# Editing a minibinder against phosphopantetheine adenylyltransferase

The starting design is a 75-residue minibinder that lays its third strand alongside a strand of the target, phosphopantetheine adenylyltransferase from Lactobacillales, and rests its fourth against a neighboring target helix. All structures here are computed, so every effect on binding is a prediction rather than a measurement.

Target sequence: MTKKIAVFPGSFDPFTNGHLDTVKRASRLFDEVVVAAMTNTSKKPLFSSEEKLALISESTAGLPNVKAMAAPKRLTVEFARSIGAQFMIRGIRNVADFGYEADIATVNHDLDPEIETVFLLADKQYDALSSTIIKEVAAFGGDVHRFVPAPVEAALYAKLGDAHQTK

Starting design: MKKVKIELPSGQELEIDLPSKNLRVGHAISEEGKVQIFVFRKDGKPLKKPKVYEVLSEEDVEKVKETVEEALKED

In silico complex, binder last:
Amino acid sequence: MTKKIAVFPGSFDPFTNGHLDTVKRASRLFDEVVVAAMTNTSKKPLFSSEEKLALISESTAGLPNVKAMAAPKRLTVEFARSIGAQFMIRGIRNVADFGYEADIATVNHDLDPEIETVFLLADKQYDALSSTIIKEVAAFGGDVHRFVPAPVEAALYAKLGDAHQTK
Amino acid sequence: MKKVKIELPSGQELEIDLPSKNLRVGHAISEEGKVQIFVFRKDGKPLKKPKVYEVLSEEDVEKVKETVEEALKED
Repeated sequence: MTKKIAVFPGSFDPFTNGHLDTVKRASRLFDEVVVAAMTNTSKKPLFSSEEKLALISESTAGLPNVKAMAAPKRLTVEFARSIGAQFMIRGIRNVADFGYEADIATVNHDLDPEIETVFLLADKQYDALSSTIIKEVAAFGGDVHRFVPAPVEAALYAKLGDAHQTK
Repeated sequence: MKKVKIELPSGQELEIDLPSKNLRVGHAISEEGKVQIFVFRKDGKPLKKPKVYEVLSEEDVEKVKETVEEALKED
């Protein structure tokens, strides 16, 4: 029986509780889940590739069938094929997400029909989460505890000079 | 601070710093395909001087995790 390997691609700058929820749910559906941190997705990333990998690895350490990988600059379906994955995972927060992600999934299926895109509906509590909003909240000294895993929370405060650090 | 020397299945010798006992090990694959080892606090707080270690294979990762876990159990 062939192992069911799924890729969860994203910029993960930072990795959020919404992302972690998707990974946890995917880890129950597939034999392996690869969290693929895409490179060169922003001109000014908050976290380096190495930092992203460390944060993802730490945040998912309790999930034995999950690993983090940096994805080189190339088509996501080509990356998935290169590691033997048959599935791509996308989280859907709302109707607008679905339209956008369905268009991408159609293109990816045309590029490689052997790779199937699976959509997971986000838990309602993560509906408004975005990496951009979270970074803005942290940059202005806001509390991001509920939005990101603990190691990511600590890393955000360290990068952005948060007043929540102990005196 | 405790340091652990590990002879890996690949033949590489690795020395890992263990600044406390409340630690765990993770790994990831870099853009260049390098297998990277990360040491974390179990409580999620950052280490003061975090280090990334490089190994040759995922088989090496198992040896590192096993060896570090054993070292952290010693009194």

The binder's I29 pairs with the target strand, while its A28, F38 and F40 cover a patch around the target's L53 and A54. Both chains have an E58, and the two play different roles.

## 1. E to D at position 58

The binder's E58, in its first helix, forms a salt bridge with target K67. What happens with a shorter acid?

Result: The mutant ranks worse than the starting design, and its placement on the target is uncertain. Aspartate keeps the charge but may lack the reach.

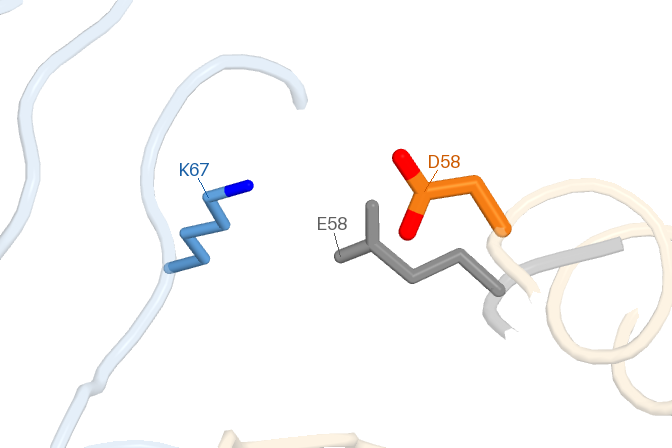
E to D at binder position 58 beside target K67, with the old side chain gray, the new one orange and the target's residues blue. The close-ups each come from a single predicted structure, whose polar contacts are dashed; the text follows the consensus of the predictions, so the two can differ.

## 2. F to M at position 38

In the binder's fourth strand, F38 rests against target L53 and A54. How does methionine compare?

Result: Predicted affinity is lower than for the start, with no reliable binding geometry. Methionine is also hydrophobic, but its flexible chain probably covers this patch less well than a flat ring.

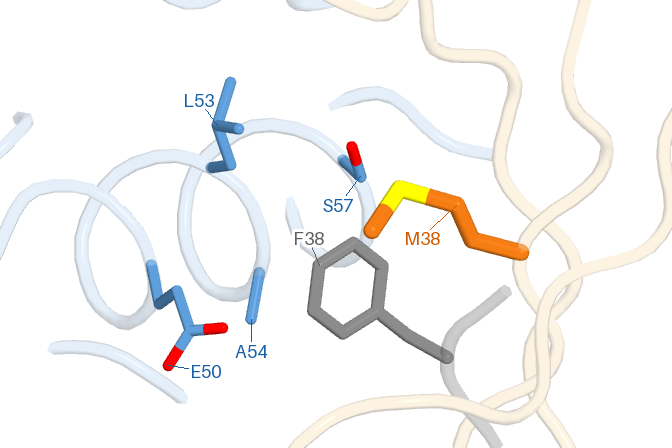
F to M at position 38, with target E50, L53, A54 and S57.

## 3. H to P at position 27

The binder's H27, in the third strand, hydrogen-bonds through its backbone to target S57. What does proline do here?

Result: This mutant scores far below the start and cannot be placed with confidence. Proline lacks an amide hydrogen and restricts the backbone, which may distort the strand.

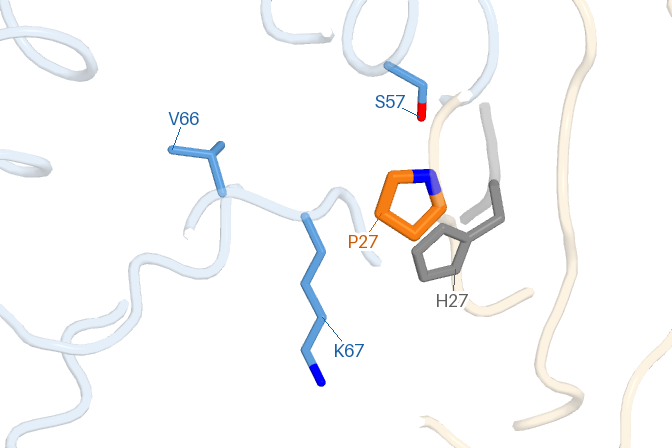
H to P at position 27, with target S57, V66 and K67.

## 4. H to N at position 27

Asparagine has an ordinary backbone, the part of H27 that bonds to target S57. How does it fare?

Result: It too ranks far worse than the start, with no dependable pose. Proline's backbone therefore cannot explain both results. The histidine side chain seems to matter, though its contacts do not show why.

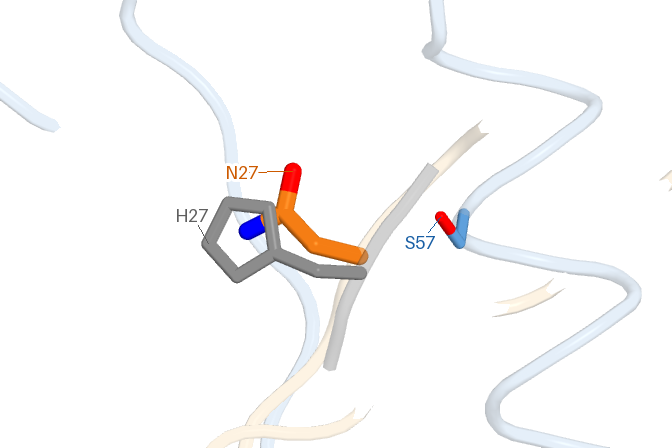
H to N at position 27, with target S57.

## 5. E to W at position 31

From a binder loop, E31 lies against target T39 and hydrogen-bonds to it. What follows from a large aromatic replacement?

Result: Predicted affinity is far lower than for the start, and the docking is unsettled. Tryptophan likely gives up the hydrogen bond and may crowd the target.

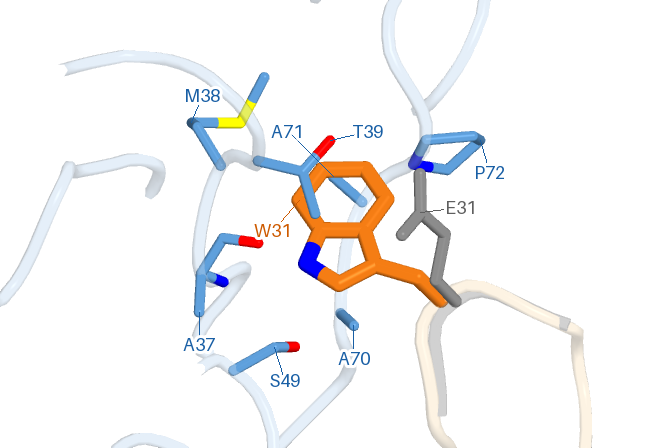
E to W at position 31, laid onto the earlier design's pose near target M38, T39, S49 and P72.

## 6. V to P at position 52

V52, in the binder's fifth strand, only grazes target E50. How does the design respond to proline there?

Result: The mutant scores below the start, without a trustworthy pose. Since valine makes so little contact, the cost may come from disturbing the binder's own sheet.

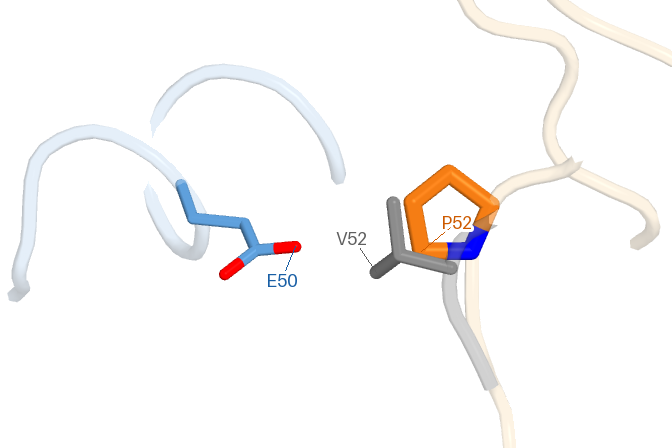
V to P at position 52, with target E50.

## 7. I to E at position 29

The binder's I29 makes backbone hydrogen bonds with target A68 and A70 and leans on M69. What does a charge do in this part of the third strand?

Result: The design ranks far worse than the start, and no clear binding mode emerges. Isoleucine favors strands and suits the nonpolar M69, so glutamate plausibly undermines both pairing and packing.

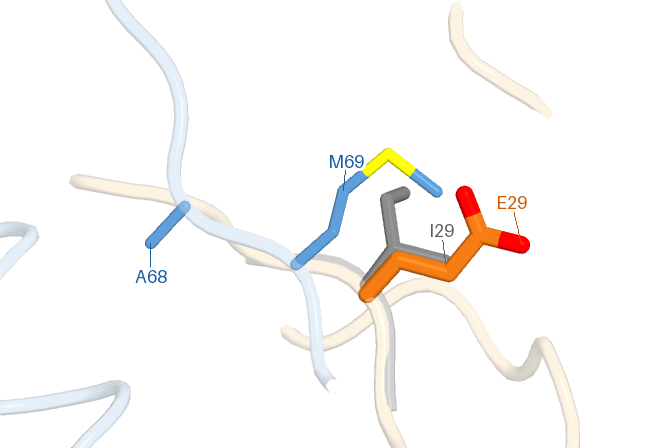
I to E at position 29, with target A68 and M69.

## 8. E to Q at position 58

Glutamine matches the length of the binder's E58, the partner of target K67, but is neutral. How does that exchange turn out?

Result: It scores far below the start, with its position on the target unresolved. Together with the aspartate mutant, this suggests that the salt bridge needs both charge and reach.

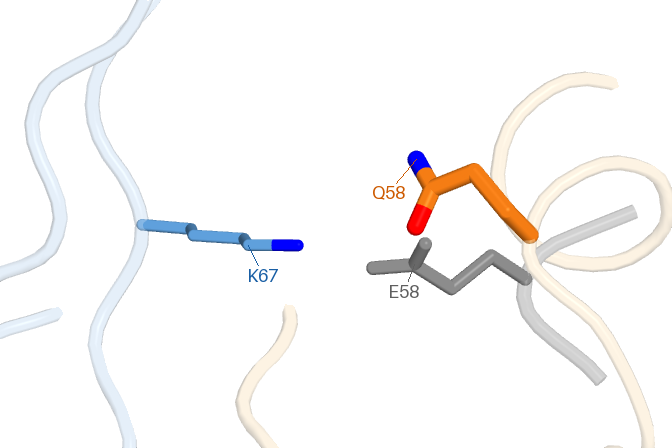
E to Q at binder position 58, with target K67.

## 9. F to Y at position 38

Tyrosine adds a hydroxyl to the binder ring that covers target L53 and A54. What difference does it make?

Result: Predicted affinity falls far below that of the start, and the pose is uncertain. The hydroxyl may find neither room nor a hydrogen-bonding partner.

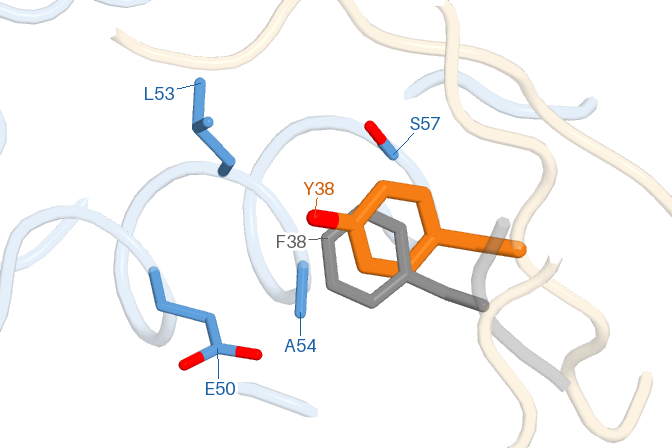
F to Y at position 38, with target E50, L53, A54 and S57.

## 10. F to I at position 38

Isoleucine is hydrophobic and common in strands. How does it compare with F38 against target L53 and A54?

Result: It ranks far worse and yields no convincing pose, so the start remains the best design so far. With methionine and tyrosine also scoring lower, the patch appears to prefer a flat, wholly nonpolar ring.

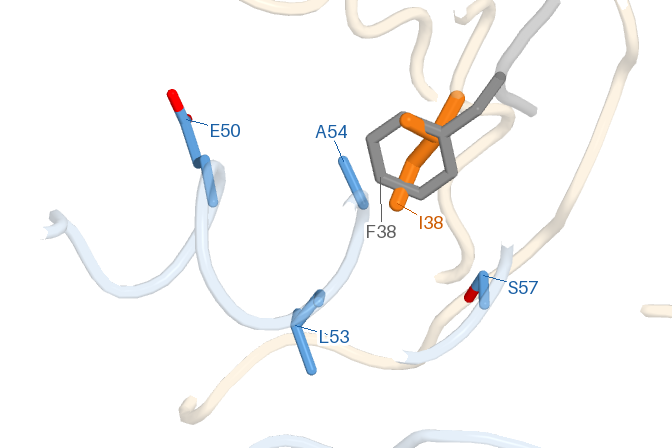
F to I at position 38, with target E50, L53, A54 and S57.

## 11. R to Q at position 24

R24, in the binder's third strand, hydrogen-bonds to the backbone of target E58 and sits against A61. What happens with a shorter, neutral side chain?

Result: The mutant ranks better than the start, and the edit is carried forward. Q24 only brushes target E58 and A61, so contacts do not explain the gain. Perhaps holding a long, charged arginine there costs more than its hydrogen bond returns.

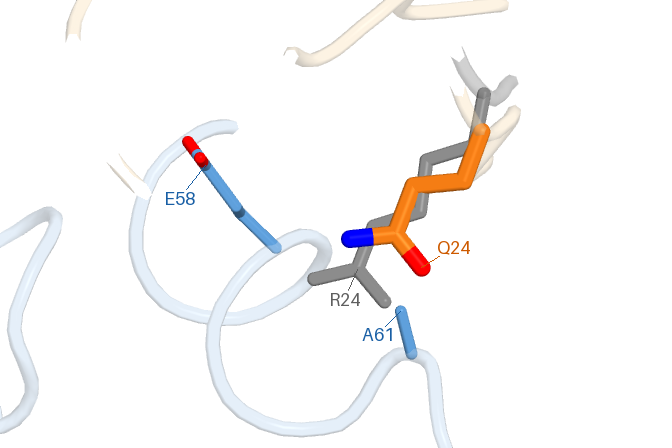
R to Q at position 24, with target E58 and A61.

## 12. A to W at position 28

The binder's A28, in the third strand, touches target L53 and A68. What is the effect of a much larger hydrophobic group?

Result: This mutant scores far below the best design so far and has no reliable placement. The space where the target's helix and strand meet probably fits a methyl group but not tryptophan.

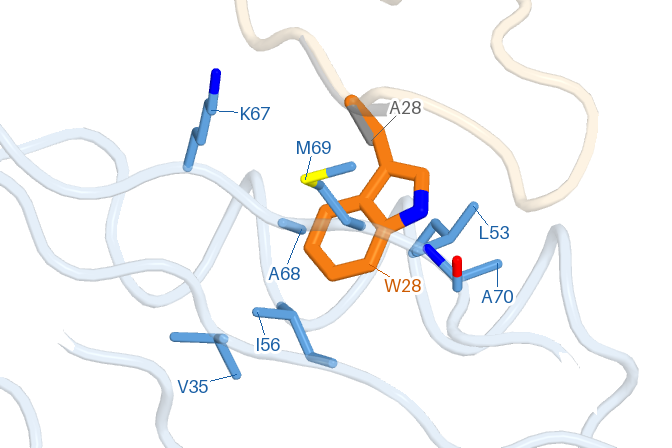
A to W at position 28, laid onto the earlier design's pose among target V35, L53, I56 and A68.

## 13. F to Y at position 40

F40, in the binder's fourth strand, lies across target A54, S57 and E58. How does a hydroxyl fare in these partly polar surroundings?

Result: Predicted affinity is far lower than for the best design so far, and the arrangement of the complex is doubtful. Polar neighbors help only when suitably positioned, and the hydroxyl may instead press into the helix.

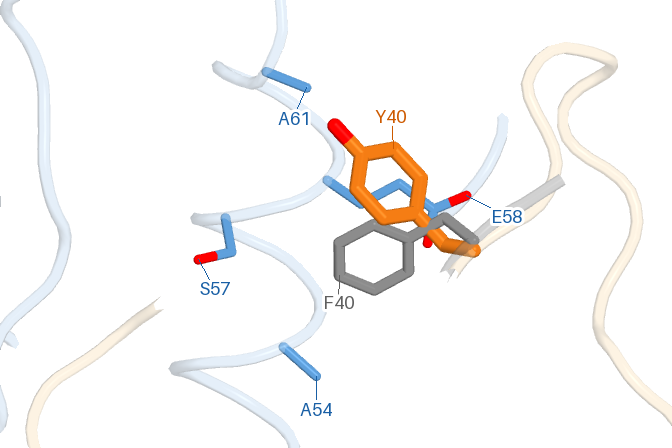
F to Y at position 40, laid onto the earlier design's pose beside target A54, S57, E58 and A61.

## 14. Q to F at position 36

The binder's Q36, also in the fourth strand, makes glancing contact with target E50 and L53. What does phenylalanine do here?

Result: It ranks far worse than the best design so far, leaving the pose undetermined. A bulky nonpolar ring may be a poor neighbor for the charged E50.

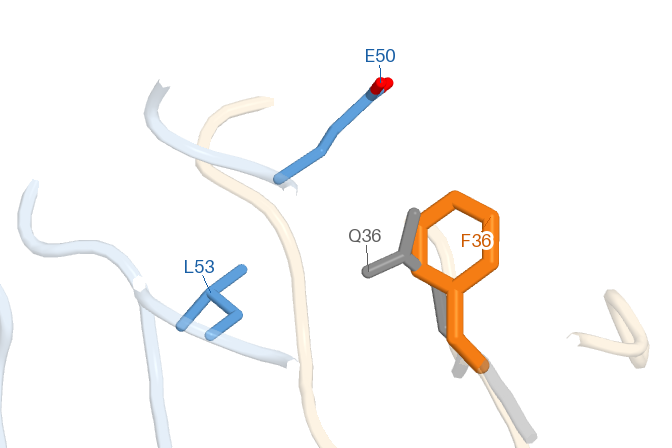
Q to F at position 36, with target E50 and L53.

## 15. Q to K at position 36

What if the same glutamine, lightly touching target E50 and L53, becomes a positively charged lysine?

Result: The mutant scores above the best design so far, and K36 is kept alongside Q24. The lysine makes no consistent target contact in this model, but the binder's F38 now reaches target E50, while its V52 loses touch with that residue. Attraction between lysine and the nearby acid is a plausible reason for the gain.

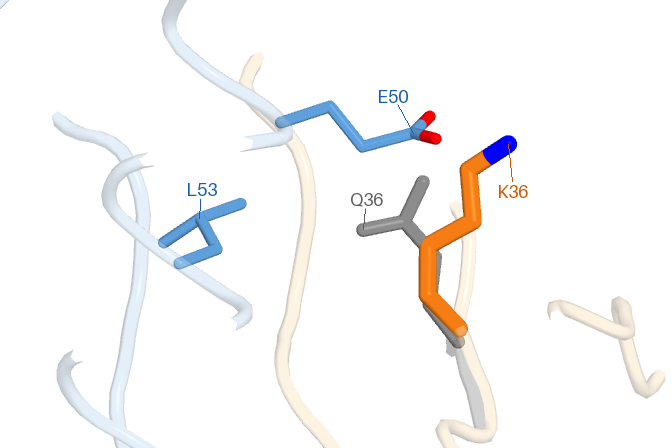
Q to K at position 36, with target E50 and L53.

## 16. G to S at position 26

G26, in the binder's third strand, scarcely meets target S57. What comes of adding a small polar side chain?

Result: Predicted affinity is higher than for the best design so far, and the edit stays. S26 nestles against target S57 and hydrogen-bonds to it. Meanwhile, the binder's H27 loses its backbone bond to S57, and F40 loses contact with target A54 and S57. The new bond likely outweighs these losses, and replacing glycine may also steady the strand.

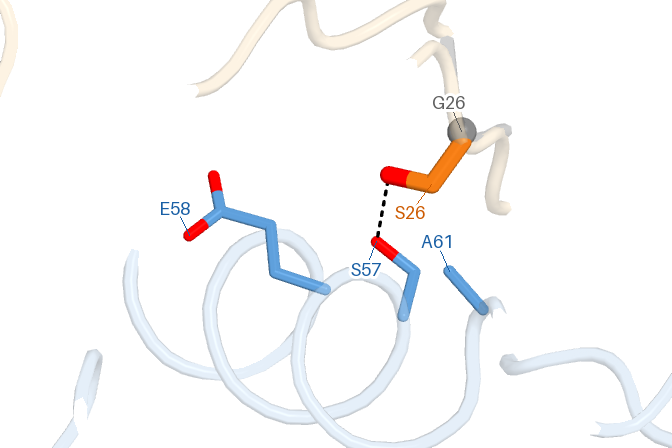
G to S at position 26, with target S57, E58 and A61.

## The final design

The best design overall combines R to Q at position 24, G to S at position 26 and Q to K at position 36, and it ranks far better than the start.

Final sequence: MKKVKIELPSGQELEIDLPSKNLQVSHAISEEGKVKIFVFRKDGKPLKKPKVYEVLSEEDVEKVKETVEEALKED

Its interface is predicted with confidence. In this model the binder's K36 forms a salt bridge with target E50, and its F40 lies against target E58 and A61.

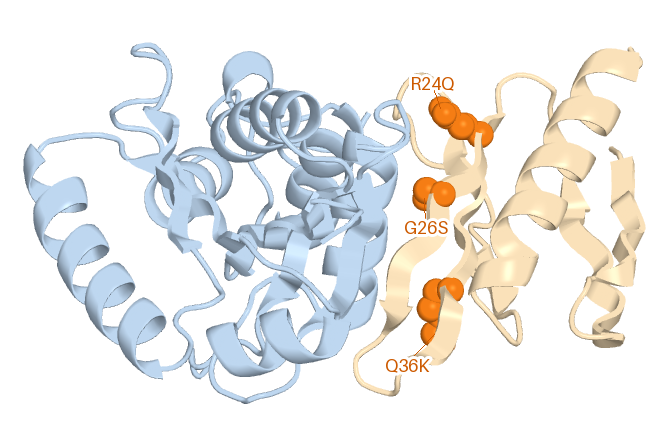
The whole final complex, with the target pale blue, the binder pale orange and side chains that differ from the start as orange spheres.

## What this target wants from a binder

The predictions favor a binder strand paired with target A68 and A70, with isoleucine at position 29 against target M69 and a small alanine at 28. Phenylalanines at binder positions 38 and 40 cover the target helix.

Around that core, they favor matched polar groups on the binder: serine at 26 for target S57, glutamate at 31 for target T39, lysine at 36 for target E50 and glutamate at 58 for target K67. Glutamine at 24 and histidine at 27 are also preferred, for less evident reasons.

The predictions argue against proline at strand positions 27 and 52, bulky aromatics at 28, 31 and 36, and an acid at 29. They also disfavor adding a hydroxyl to either phenylalanine, trading the ring at 38 for a nonaromatic chain, and shortening or neutralizing the binder's E58.